Designing a minibinder against the TsaA-like domain of PYRAB06630

An exposed isoleucine sits among charged side chains on the strands that form this binding site. The target is the TsaA-like domain of PYRAB06630, a probable S-adenosyl-L-methionine-binding protein from Pyrococcus abyssi. All structures and binding outcomes here are computer predictions, not measurements.

Target sequence: YRPIGIIHSPFKEPKDVPIQASAAKDIEGTVEVFPEFSEGLKDIEEFSHIILIYHFHRAKFKGLLVEPYMHEEKHGVFATRAPARPNPIGISVVRLVERKGNILRIRDVDILDGTPLLDIKPYVPEFDVREN

Starting binder, 63 residues: GYYDSPEGRAALREAKRKFDEAMRRGNASAALSEAMDILRRNGFTNREVVDAVFRFLDEFEAQ

This is the structural model for those sequences.
């Protein structure tokens, strides 16, 4: 994969990144889409929320069994969202607040500062919500 | 607000100068990162930091 941009947030170190969604609420950041890809942002403002697909660039793979919460049993990595996985790809739904050219203002950010962006998809409830 | 204090105004001037310098080099990533770091170190809230850099984007494009 090749990065298409960079995500900026107030979280400088992995330990600073919120684990629970409630701790990420209203936290703002930015997405820079590199100029060569900026045409792909046409009409992105029509969506209130977007899905960011990104690289956990500081994660180190340590095996297929992980302990996602301190003092818990290990789980298979694919039953978790832990960054340390064979292909360290992250996914987050964020609110799109504003666009200036190839720079997006986003909210509800739970992503490390300087994270390489791999892709953007619109969040569409009809496709993305599944109830039990 | 904090934008109006002498300390806040000085931080905004420094952050904007660094922002513009990096943008002129064609490096928006550095512009955002460096300006945000300056503002955060000077006590700006996360909302204020993002507000400021979006204003810097507007001002840079108007030049």
């Amino acid at each position: 994969y090749r990065p298409i941009g960079i995500i900026h947030s107030p979280f400088k170190e992995p330990k600073d990144v919120p684990i629970q969604a409630s701790a990420a609420k209203d936290i703002e950041g930015t997405v820079e889409v590199f100029p060569e890809f900026s045409e792909g942002l046409k009409d992105i403002e029509e969506f209130s929320h977007i899905i960011l697909i990104y690289h956990f660039h500081r994660a180190k793979f340590k095996g297929l069994l992980v302990e996602p919460y301190m003092h818990e049993e290990k789980h298979g990595v694919f039953a978790t969202r832990a960054p340390a996985r064979p292909n360290p790809i992250g996914i987050s739904v964020v609110r799109l607040v504003e666009r200036k050219g190839n720079i997006l203002r986003i909210r509800d950010v739970d992503i490390l500062d300087g994270t390489p962006l791999l892709d953007i998809k619109p969040y569409v409830p009809e496709f993305d919500v599944r109830e039990n | 607000g904090y934008y109006d204090s002498p300390e806040g105004r000085a931080a905004l001037r420094e952050a904007k100068r660094k922002f513009d310098e990096a943008m002129r080099r064609g490096n928006a990533s550095a512009a955002l990162s460096e300006a945000m770091d300056i503002l955060r170190r000077n006590g700006f809230t996360n909302r204020e930091v993002v507000d400021a850099v979006f204003r810097f984007l507007d001002e840079f494009e108007a030049q």

That isoleucine is the target's I103. The binder's second helix lies along target H8, K12 and E32, and its third along target E28, K100 and R105.

Step 1. In helix 3, binder L57 rests against target K100 and I103. What follows from L to M at position 57? Prediction: The change is tolerated, with no gain. Methionine touches the same pair, suggesting that either nonpolar chain can serve. The running best keeps leucine.

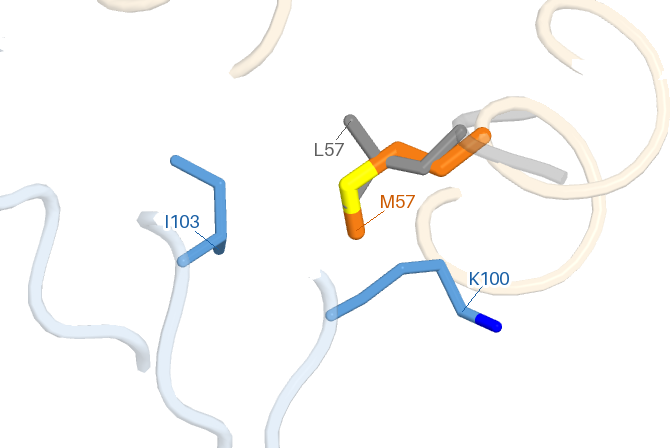
L to M at position 57 near target K100 and I103, with the old side chain gray, the new one orange and target residues blue. In every panel, a dashed line is a polar contact in that particular model; the description keeps to bonds found in a majority of the models.

Step 2. In helix 2, binder A28 touches target E32. How does A to Q at position 28 fare? Prediction: It ranks better and becomes the running best. Glutamine hydrogen-bonds to target N102 and lies against I103, which binder L32 releases. Its longer reach probably allows both polar and nonpolar contact.

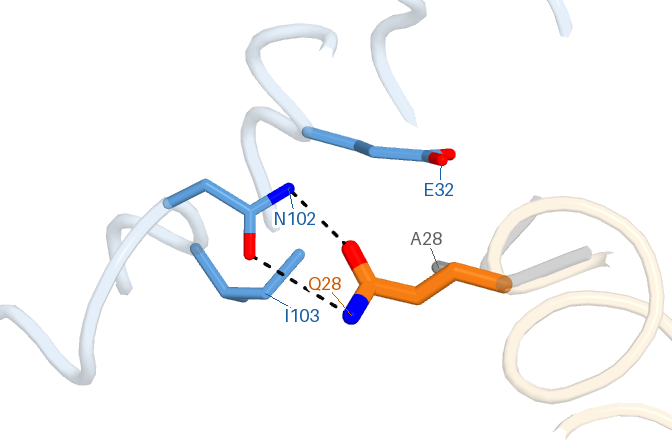
A to Q at position 28, with target E32, N102 and I103.

Step 3. With binder Q28 now meeting target N102 and I103, what about Q to N at position 28? Prediction: This is computed to be unfavorable, so glutamine stays. Asparagine keeps the N102 hydrogen bond but touches target E32 in place of I103. The bond alone seems insufficient when the side chain is one carbon shorter.

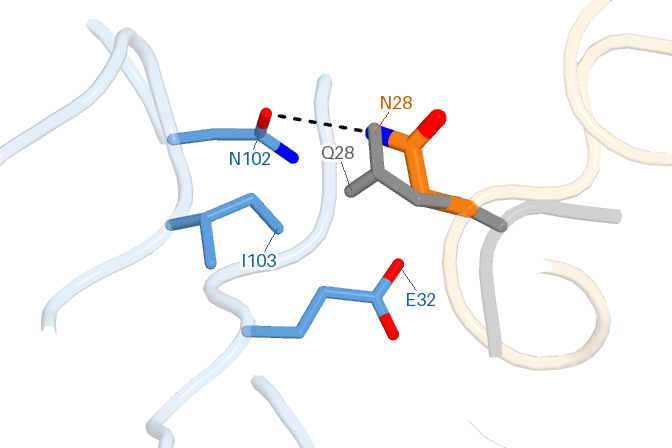
Q to N at position 28, beside target E32, N102 and I103.

Step 4. Binder S29, in helix 2, hydrogen-bonds to target E32 through backbone and side chain. What does S to K at position 29 do? Prediction: It is expected to diminish binding sharply, and serine remains. Lysine reaches target I6 and keeps the backbone bond, but forms no salt bridge with E32. Losing the small hydroxyl partner for that glutamate is a likely cost.

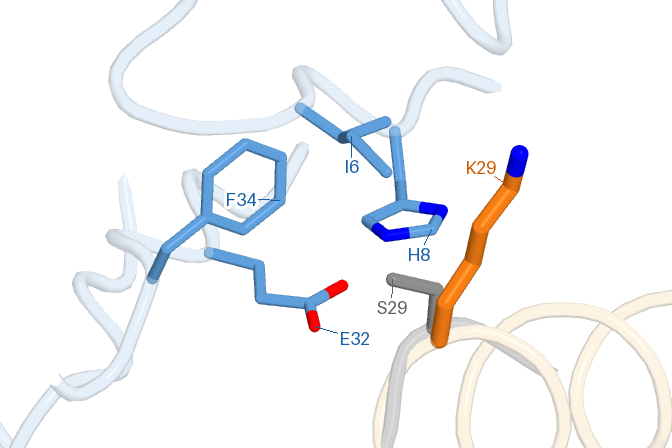
S to K at position 29, with target I6, H8, E32 and F34.

Step 5. Further along helix 2, binder R40 hydrogen-bonds to the backbone of target S9, touches P10 and lies near K12. Where does R to Y at position 40 lead? Prediction: The change is predicted to be advantageous and is carried forward. Tyrosine gives up the hydrogen bond but still leans on P10. A ring may suit proline, and removing a positive charge near K12 may ease repulsion.

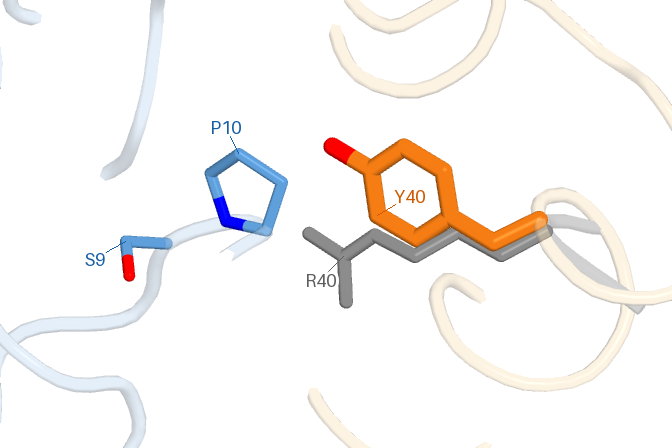
R to Y at position 40, beside target S9 and P10.

Step 6. Binder Q28 currently touches target E32 and I103 and bonds to N102. What comes of Q to F at position 28? Prediction: The design ranks worse and is set aside. Phenylalanine contacts all three, but its ring cannot supply the hydrogen bond. Binder S29 also loses its side-chain bond to target E32, and binder D37 its salt bridge to target K12, so lost polar contacts may be responsible.

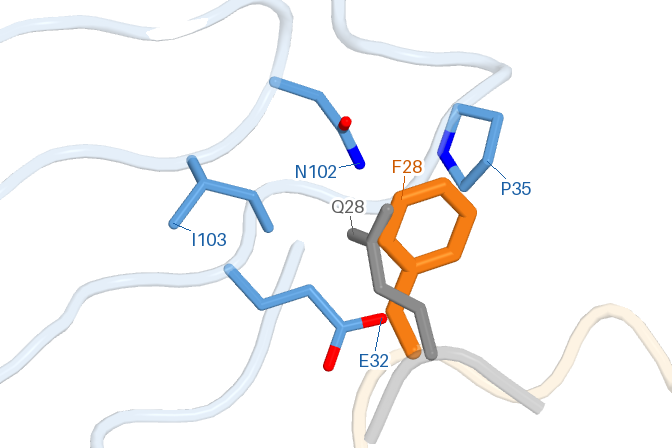
Q to F at position 28, with target E32, P35, N102 and I103.

Step 7. From the same glutamine and the same contacts, how does Q to Y at position 28 compare? Prediction: It ranks about level, leaving glutamine in place. Tyrosine touches target E32, P35, N102 and I103, while binder S29 switches its side-chain bond to target H8. Broader packing may offset the missing N102 bond.

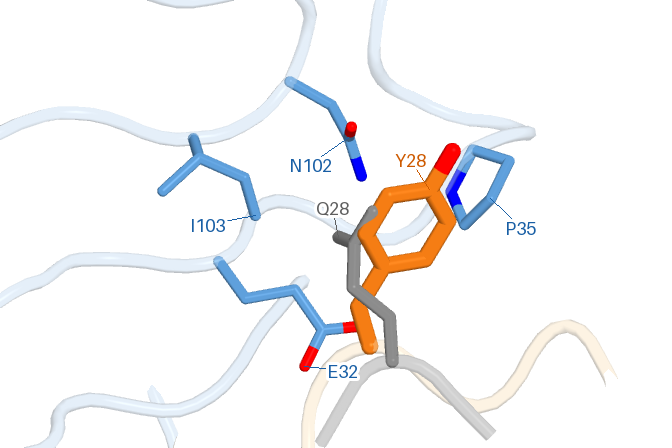
Q to Y at position 28, among target E32, P35, N102 and I103.

Step 8. In helix 3, binder R47 forms a salt bridge with target E28, close to the positive R105 and R107. Does R to K at position 47 matter? Prediction: The swap is computed to be neutral, and arginine stays. Lysine loses the bridge and remains near R105. That bridge may contribute little, or a new one between binder E61 and target K100 may compensate.

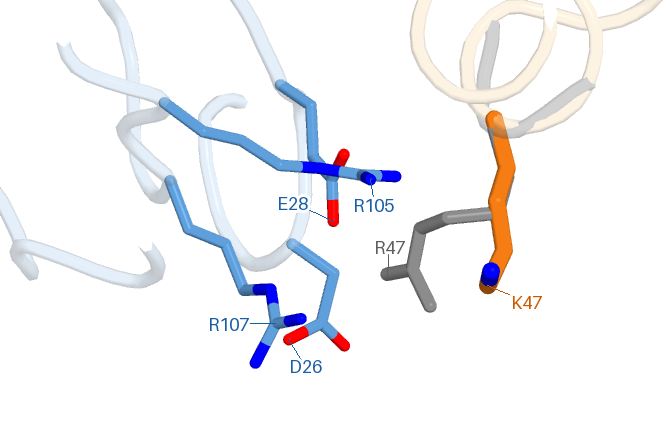
R to K at position 47, with target D26, E28, R105 and R107.

Step 9. Binder N46, also in helix 3, sits against target E28 and hydrogen-bonds to its backbone. What is the effect of N to S at position 46? Prediction: It is predicted to boost binding and joins the running best. Serine keeps both interactions, while binder Y40 gains contact with target S9, and binder V50 with target G29. A smaller residue may let its neighbors settle closer.

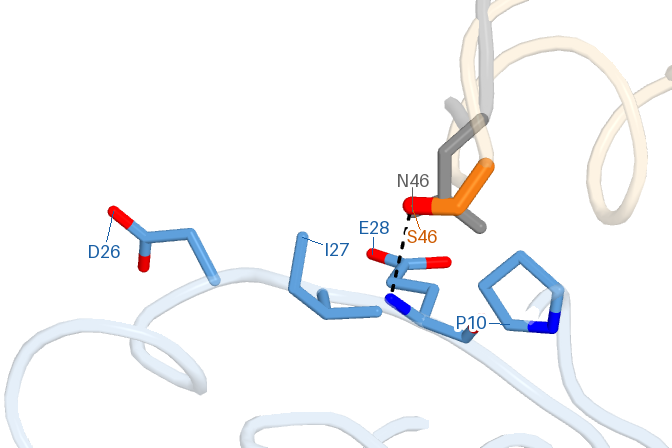
N to S at position 46, near target P10, D26, I27 and E28.

Step 10. Binder S29 still holds target E32 by backbone and side chain. What happens with S to T at position 29? Prediction: The design ranks slightly better, and threonine is kept. It preserves the bonds and also touches target I6, plausibly through its extra methyl group.

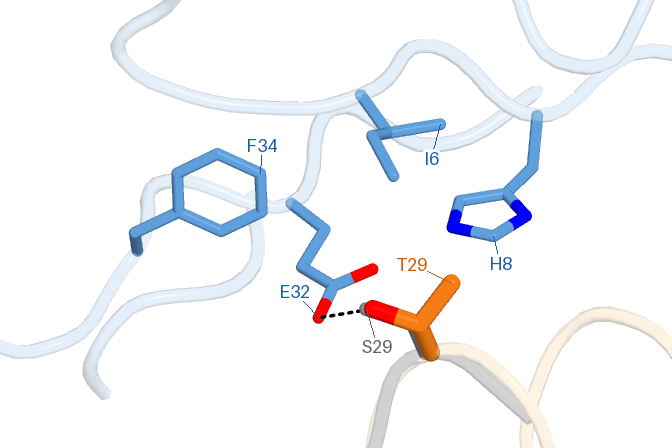
S to T at position 29, beside target I6, H8, E32 and F34.

Step 11. Binder L57 now rests on target K100 alone. How does L to E at position 57 turn out? Prediction: It is computed to be highly unfavorable, so leucine stays. Despite its opposite charge, glutamate only grazes K100, as it does target I103. This spot probably needs nonpolar contact with the lysine's carbon chain.

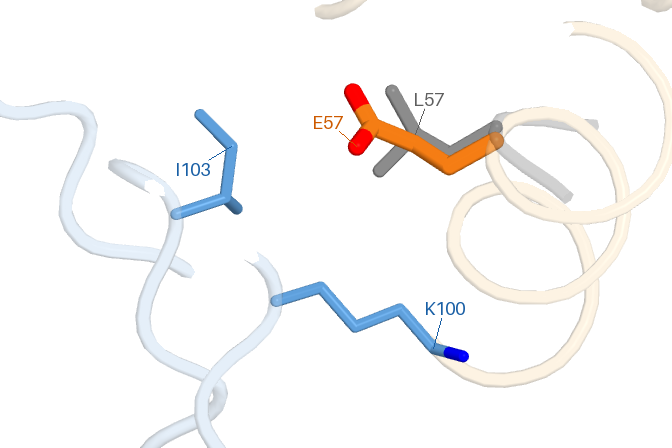
L to E at position 57, with target K100 and I103.

Step 12. Binder S46 touches target E28 and bonds to its backbone. What of the reversal, S to N at position 46? Prediction: It is tolerated, ranking about the same, and serine remains. Asparagine holds E28 likewise. The Y40 and V50 contacts from step 9 vanish, but binder M36 and F54 gain target T30. Serine's earlier advantage may therefore be small or dependent on context.

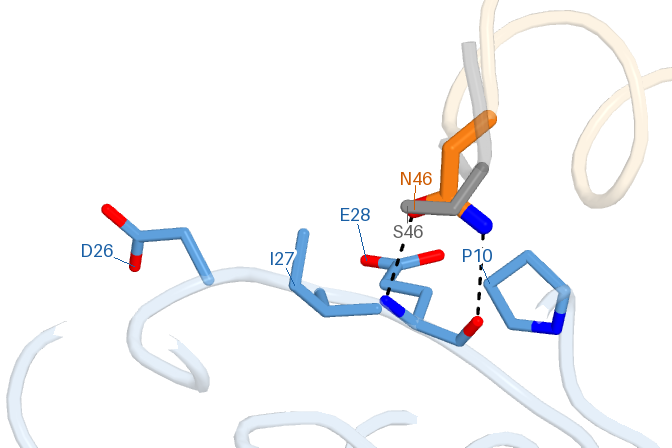
S to N at position 46, near target P10, D26, I27 and E28.

Step 13. In helix 3, binder F54 nestles among target E98, K100, I103 and R105. What does F to Y at position 54 bring? Prediction: The change is predicted to be severely damaging, and phenylalanine is retained. The binder can no longer be placed reliably, so no contacts explain the result. Perhaps the added hydroxyl has no room.

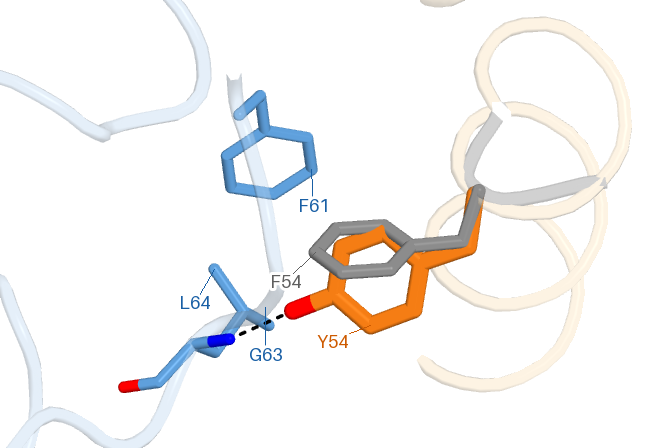
F to Y at position 54, with the old binder overlaid on the new pose and target F61, G63 and L64 drawn.

Step 14. With binder L57 still against target K100, what results from L to D at position 57? Prediction: It ranks far worse, leaving the running best unchanged. No trustworthy bound arrangement emerges. As with glutamate, lost nonpolar contact is a plausible cause, and aspartate also tends to destabilize helices.

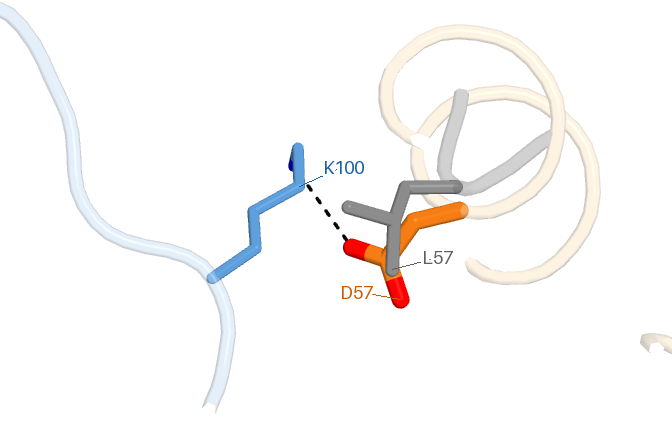
L to D at position 57, with the old binder overlaid on the new pose and target K100 drawn.

The best design is that of step 10, which ranks far better than the start and has a confidently predicted interface. It combines A to Q at position 28, S to T at position 29, R to Y at position 40 and N to S at position 46.

Final binder: GYYDSPEGRAALREAKRKFDEAMRRGNQTAALSEAMDILYRNGFTSREVVDAVFRFLDEFEAQ

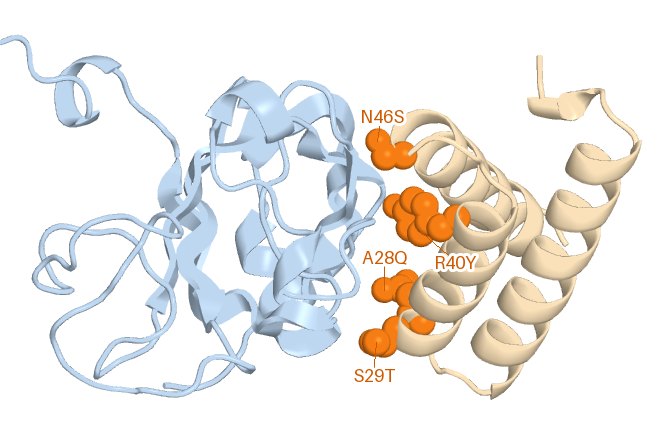
The final complex, with the target pale blue, the binder pale orange and side chains that differ from the start as orange spheres.

What, then, does this target want? On binder helix 2, the predictions favor glutamine at 28 to reach target N102 and I103, with tyrosine tolerated. They also favor a small hydroxyl residue at 29 for target E32, and tyrosine at 40 against target P10.

On helix 3, they favor phenylalanine at 54 beside target I103, and leucine or methionine at 57 along target K100. Position 46 accepts serine or asparagine, with an uncertain edge for serine, and 47 accepts arginine or lysine. Binder D37, D51 and D58 pair with target K12, R105 and K100, though none is tested directly.

The predictions disfavor asparagine or phenylalanine at 28 and, most strongly, lysine at 29, tyrosine at 54 and acids at 57. An opposite charge nearby is not reason enough to give up a hydrogen bond or a nonpolar contact.